The target is a methylated-DNA--[protein]-cysteine S-methyltransferase from Amniculibacterium, or possibly one domain of it, and belongs to a family of DNA repair proteins.

Target sequence: MNSKSNTLLNRISPISKAHGEEVSLVKFDPTPNSEIKYNFYTCKFGKIIISNTDIGIYQIEFYDSEELAMIDLIASCPIANFTNCKTELQQNALDFINQKNTVKFQITLHVAATNFQMKVWEALSHIEIGKLATYKGIAEYIGQPKASRAVGTAVGSNSIAFLIPCHRVINTTGKIGNYKWSSERKFEMIEWENHRQDGFI

The binder was a nanobody of 114 residues, numbered here sequentially along the chain and not by an antibody scheme.

Starting nanobody: QVQLVESGGGLVQAGGSLRLSCAASGSNFIDYVMGWYRQAPGKQRELVAAIGKGDFIVYADSVKGRFTLSRDNAKNTVYLQMNSLKPEDTAVYYCNVHQRRQYWGQGTQVTVSS

Predicted structure:
Amino acid sequence: MNSKSNTLLNRISPISKAHGEEVSLVKFDPTPNSEIKYNFYTCKFGKIIISNTDIGIYQIEFYDSEELAMIDLIASCPIANFTNCKTELQQNALDFINQKNTVKFQITLHVAATNFQMKVWEALSHIEIGKLATYKGIAEYIGQPKASRAVGTAVGSNSIAFLIPCHRVINTTGKIGNYKWSSERKFEMIEWENHRQDGFI
Amino acid sequence: QVQLVESGGGLVQAGGSLRLSCAASGSNFIDYVMGWYRQAPGKQRELVAAIGKGDFIVYADSVKGRFTLSRDNAKNTVYLQMNSLKPEDTAVYYCNVHQRRQYWGQGTQVTVSS
């Protein structure tokens, strides 16, 4: 009995600009004066490193080793200056991930990305919590219906866990598929989001 | 093409010191992350220390307080000062340079005897 796949297919929703307005994406063009601040947190889904510029969130990555997470972060933007400190932007992102704050606020994402990645990630940001989309649906939304393979690559290159909700994209067959930070974590996030919707009664 | 030349390895008694150096040649390296990894027989390669722009330095927990990483940008060279060496520090030490690609040195043996 494959009840998981049937349940997931029922959660597929059309992508609409009217949904998922909690984040906005801004292109990051780093310079030698760029400042990136980061710190380590634990969220419901595991250990994360959260980093930001003065404009917005730069990366949110799951990690196992703080040292390797710091190396990967620095290597992602070697021209920038890095400081290990807590910021309000990081805390706001963490609160959003944990769903602790019911006061709606806009979170700016400051991403170093290609124009195609920006289109795909913007489309992902419109997938509401508790809903799902398909790679085909993303390709159709961005006006490139034959580009599902390239969409899959862009989805997998996401560097901002949860806020760019690549975990909400599944196969048209109802299979969850791969996730940059493990398929098991993707499943846990999808299930948690479903129970949050159902359990508020 | 990036070339990495490591030196300074060898045999030392426990409690002793060694200084490793790694000179990089090729393109401009001021924006590179440079550092050291090590691999003991039968173990996976692990981070020892890395240095980015400015004074941003990362150390593995096992070497904090004993090892010091520094960089001479004019020579495109990083140095690893290893003090209070222990037998468990015995490994092949590899220089690493990282930007879009990782570049590795051929390794230098460090052996710490009791």

The site centred on a target helix bearing hydrophobic L68, M70, I71, I74 and A75 beside acidic E67 and D72. It continued through the P78–A80 loop to strand residues N81 and F82, with P32 nearby. All structures and binding outcomes here came from computational prediction, and none was measured experimentally.

## V33->R, F56->L and Y59->R

In the starting nanobody, V33 of CDR1 lay against target I74 and A75. In CDR2, F56 covered M70 and I74, while Y59 grazed E67. The predicted interaction suffered with these substitutions, and the mutant could not be placed reliably. An arginine facing the hydrophobic helix was a plausible cause, though the substitutions were not separated.

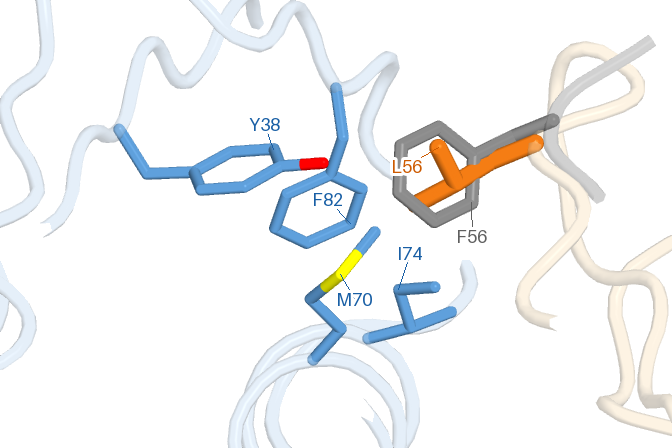
F56->L laid onto the earlier design's pose near target Y38, M70, I74 and F82, with the old side chain gray, the new one orange and target residues blue. These views use one predicted model apiece and draw its polar contacts as dashes; some don't hold up in repeat predictions, and the text doesn't count them.

## Q99->G

Q99 of CDR3 only brushed target A75 and P78. Incorporating Q99->G was predicted to boost affinity, and this mutant became the parent sequence. G99 still skimmed A75. Binder H98 gained a hydrogen bond to D72 and F56 reached I71, although K53 lost its bond to the P32 backbone. Removing the side chain may have let CDR3 settle against the helix.

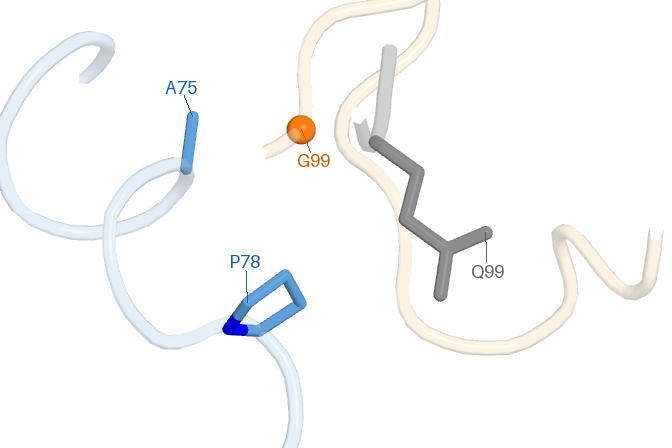
Q99->G beside target A75 and P78.

## G99->T and R100->Y

Both CDR3 residues made only glancing contact with target A75. Upon these substitutions, the modelled complex formed far less readily, with no dependable binding geometry. Either a branched side chain at 99 or the loss of charge at 100 could have been responsible.

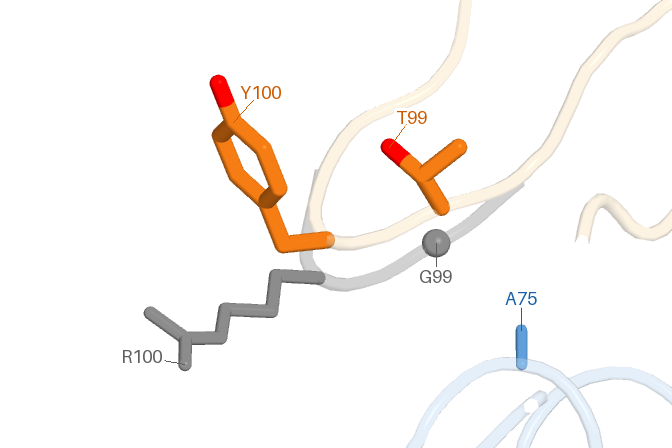
G99->T and R100->Y near target A75.

## Y32->F and F56->M

Y32 of CDR1 just reached target P78, and F56 rested on M70, I71 and I74. The mutant was expected to bind far less avidly than the parent sequence. No convincing pose emerged, and the earlier contacts did not reveal whether the missing hydroxyl or the more flexible methionine mattered.

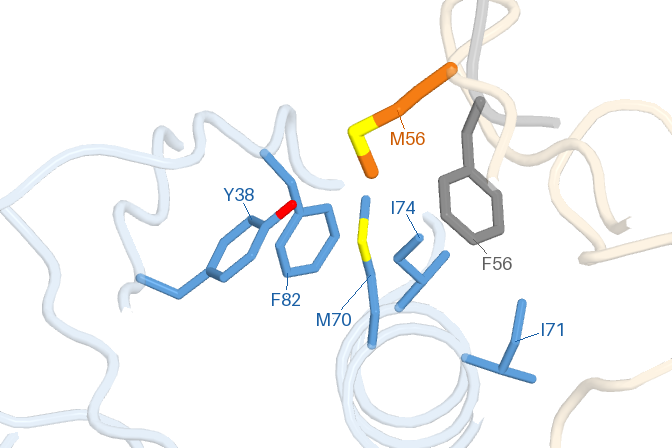
F56->M among target Y38, M70, I71, I74 and F82.

## H98->K and R100->K

H98 hydrogen-bonded to target D72 and leaned on A75, which R100 merely grazed. The predicted interaction benefited, and both lysines entered the parent sequence. K98 formed a salt bridge with D72 while retaining the A75 contact, K100 stayed peripheral, and framework L47 picked up E67. A full positive charge opposite D72 was the likeliest explanation, although K98 was not tested alone.

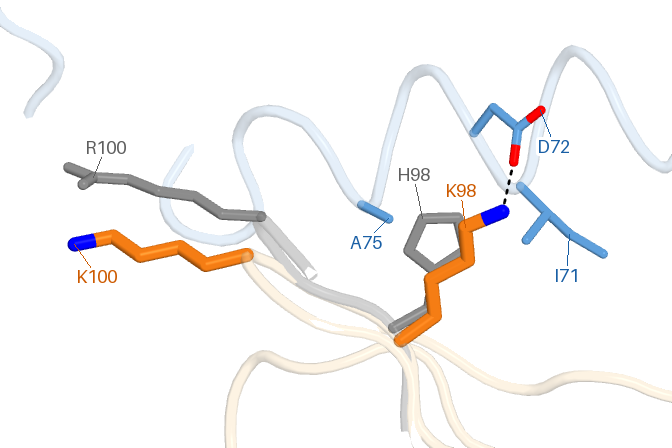
H98->K and R100->K with target I71, D72 and A75.

## G54->R

G54 of CDR2 had no persistent target contact. Incorporating G54->R was predicted to reduce affinity. R54 hydrogen-bonded to the target's P32 backbone and to N81, against which it also packed, and F56 reached F82. However, binder K53 lost its bonds to N81 and the I79 backbone. The new contacts may not have repaid that loss or the cost of replacing a flexible glycine.

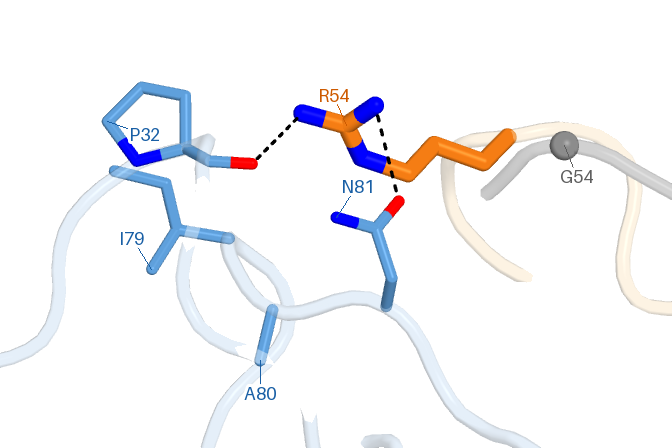
G54->R beside target P32, I79, A80 and N81.

## K100->L

K100 sat at the interface edge, in slight contact with target A75. Upon K100->L, the modelled complex formed far less readily and had no trustworthy pose. So small a contact could not explain this. Since the earlier tyrosine mutant also fared badly, a positive charge here may have favored the acidic site or supported the shape of CDR3.

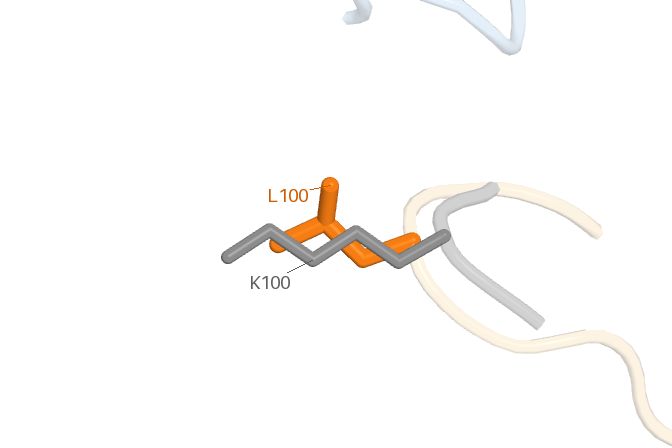
K100->L, with no target residue close enough to be drawn.

## D31->Y

D31 of CDR1 rested against target P78. The D31->Y mutant was expected to bind about as avidly as the parent sequence, which was retained. The ring extended onto I79 and binder K53 regained the P32 backbone, but framework Y37 lost contact with L68. These changes may simply have cancelled.

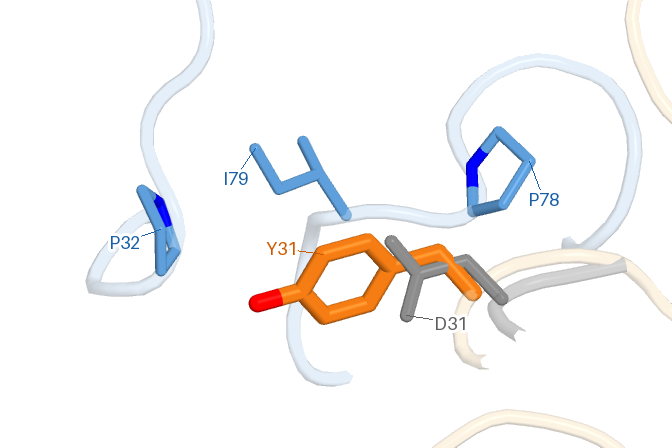
D31->Y near target P32, P78 and I79.

## D31->V

Here the same aspartate against target P78 became valine. The predicted interaction suffered greatly, and the nanobody found no reliable placement. Because tyrosine was tolerated, loss of charge was an unlikely explanation. Valine's branching close to the backbone may instead have disturbed CDR1.

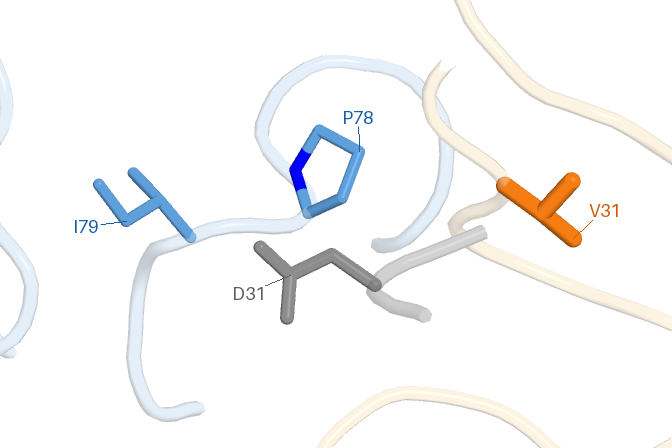
D31->V laid onto the earlier design's pose beside target P78 and I79.

## V33->W

V33 fitted against target I74 and A75. Incorporating V33->W was predicted to reduce affinity sharply, leaving no credible pose. Together with the earlier arginine mutant, this suggested too little room for a large side chain against the helix.

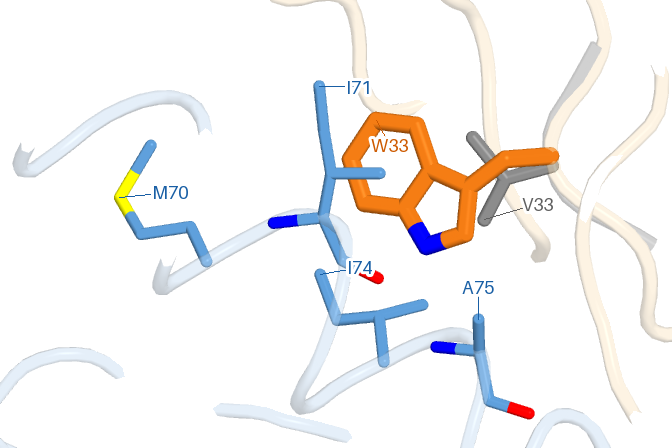
V33->W laid onto the earlier design's pose by target M70, I71, I74 and A75.

## V58->I and K98->R

V58 of CDR2 contacted target E67 and I71, while K98 paired with D72 and lay on A75. Upon these substitutions, the modelled complex formed less readily. I58 additionally reached M70, and R98 kept both partners while also packing against D72. Binder K53 recovered the P32 backbone and Y37 lost L68. These contacts did not clearly explain the decline.

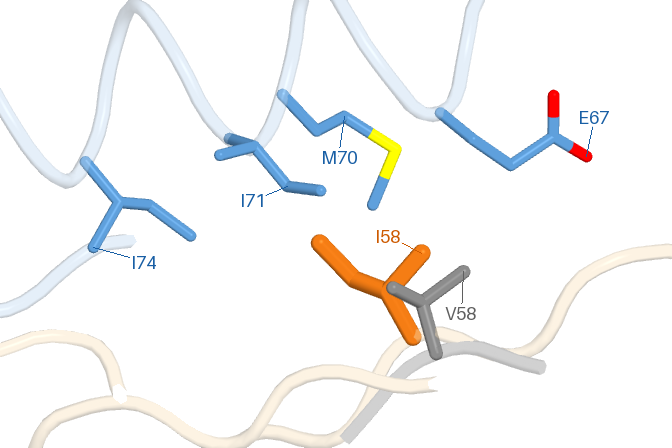
V58->I against target E67, M70, I71 and I74.

## F29->I, D31->Y and G54->R

Neither F29 of CDR1 nor G54 engaged the target consistently, whereas D31 touched P78. The mutant was expected to bind less avidly than the parent sequence. I29 remained uninvolved, Y31 lay on I79, and R54 bonded to and packed against N81. Framework Y37 and L47 lost L68 and E67, respectively. R54 was the natural suspect from its result alone, although K53 kept its bonds this time, so competition between them could not be the whole explanation.

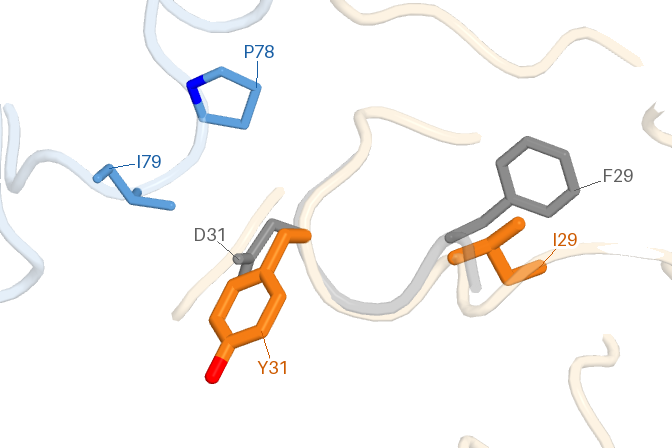
D31->Y and F29->I, with target P78 and I79.

## Y32->T, F56->L and V58->T

Y32 had no lasting contact in this parent sequence, F56 covered target M70 and I74, and V58 met E67 and I71. The predicted interaction suffered severely, with no well-defined pose. Threonine at 58 would have put a hydroxyl against hydrophobic I71, and removing the Y32 ring might have unsettled CDR1, but neither effect was isolated.

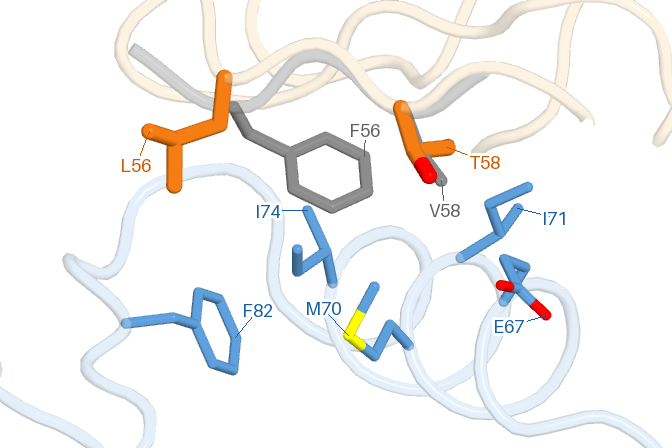
F56->L and V58->T laid onto the earlier design's pose near target E67, M70, I71, I74 and F82.

## F56->L, I57->T and V58->I

F56 lay on target M70 and I74 and V58 on E67 and I71, while I57 between them made no regular contact. Incorporating these CDR2 substitutions was predicted to boost affinity greatly, and the mutant became the parent sequence.

L56 kept I74, I58 spanned E67, M70 and I71, and T57 stayed out of contact. Binder D31 gained I79 and K53 regained the P32 backbone, while Y37 lost L68. The smaller leucine and larger isoleucine may have shared the helix surface more comfortably. Each had appeared in poorer mutants, so the gain could be credited only to the combination, including T57.

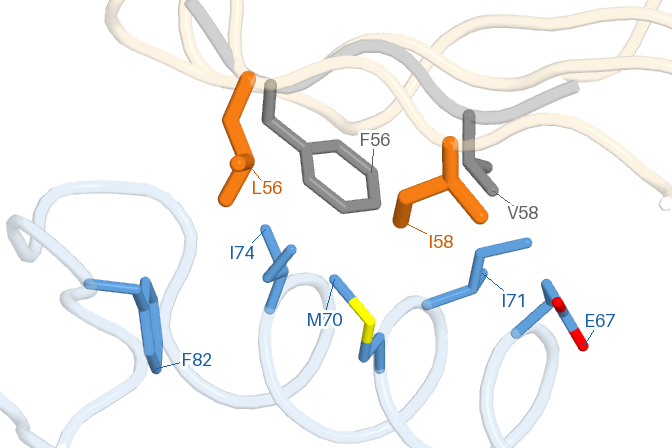
V58->I and F56->L against target E67, M70, I71, I74 and F82.

## K53->W, I58->K and Y59->R

K53 of CDR2 hydrogen-bonded to target N81 and the P32 and I79 backbones, and packed on I79. I58 covered E67, M70 and I71, and Y59 brushed E67. Upon these substitutions, the modelled complex formed far less readily and could not be positioned with confidence. Tryptophan probably could not reproduce the lysine's bonds, and any attraction to E67 may have been outweighed by placing charge against M70 and I71.

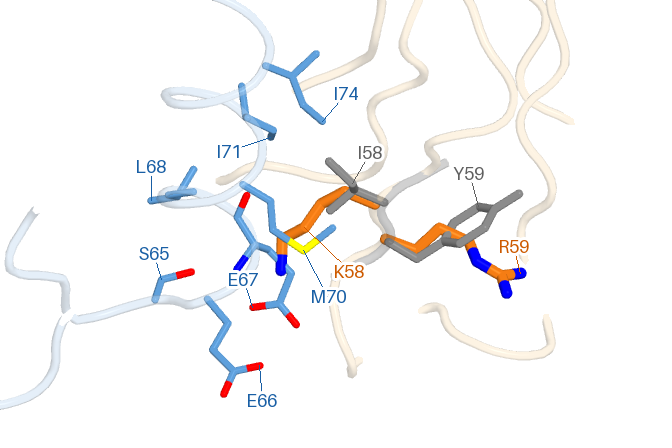
I58->K and Y59->R laid onto the earlier design's pose near target S65, E66, E67, L68, M70, I71 and I74.

## What the target wants from a binder

The best design carried F56->L, I57->T, V58->I, H98->K, Q99->G and R100->K. It had a confidently modelled interface and was predicted to bind far better than the starting nanobody.

Final nanobody: QVQLVESGGGLVQAGGSLRLSCAASGSNFIDYVMGWYRQAPGKQRELVAAIGKGDLTIYADSVKGRFTLSRDNAKNTVYLQMNSLKPEDTAVYYCNVKGKRQYWGQGTQVTVSS

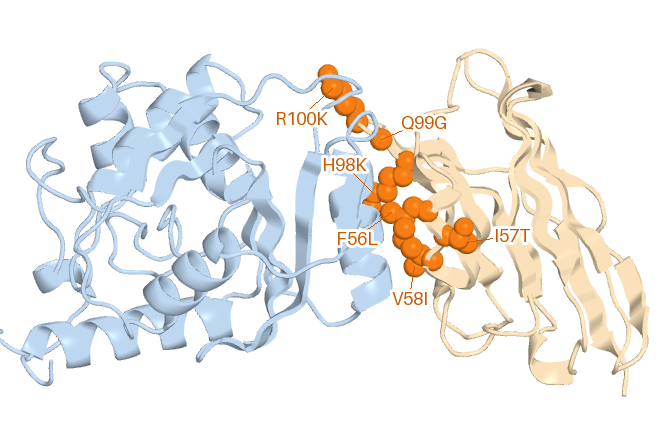
The whole final complex, with the target pale blue, the binder pale orange and side chains that differ from the start as orange spheres.

The predictions favored small to medium aliphatic side chains along the target helix: binder V33 on I74 and A75, L47 on E67, L68 and I71, A50 on I71, and L56 and I58, accompanied by T57, across M70, I71 and I74. Around this core they favored lysine at 98 opposite D72 and lysine at 53 bonding to N81 and the loop backbones. Glycine suited 54 and 99, a basic residue suited 100, and aspartate or tyrosine served at 31, by P78 and I79. Binder D61 remained near the like-charged E67, and relieving that possible repulsion went untested.

The predictions argued against bulk at 33, valine at 31, arginine at 54 and leucine at 100. Polar or charged residues at 58, arginine at 59 or 98, and replacements of Y32 or K53 also appeared only in poorer mutants, though always alongside other substitutions.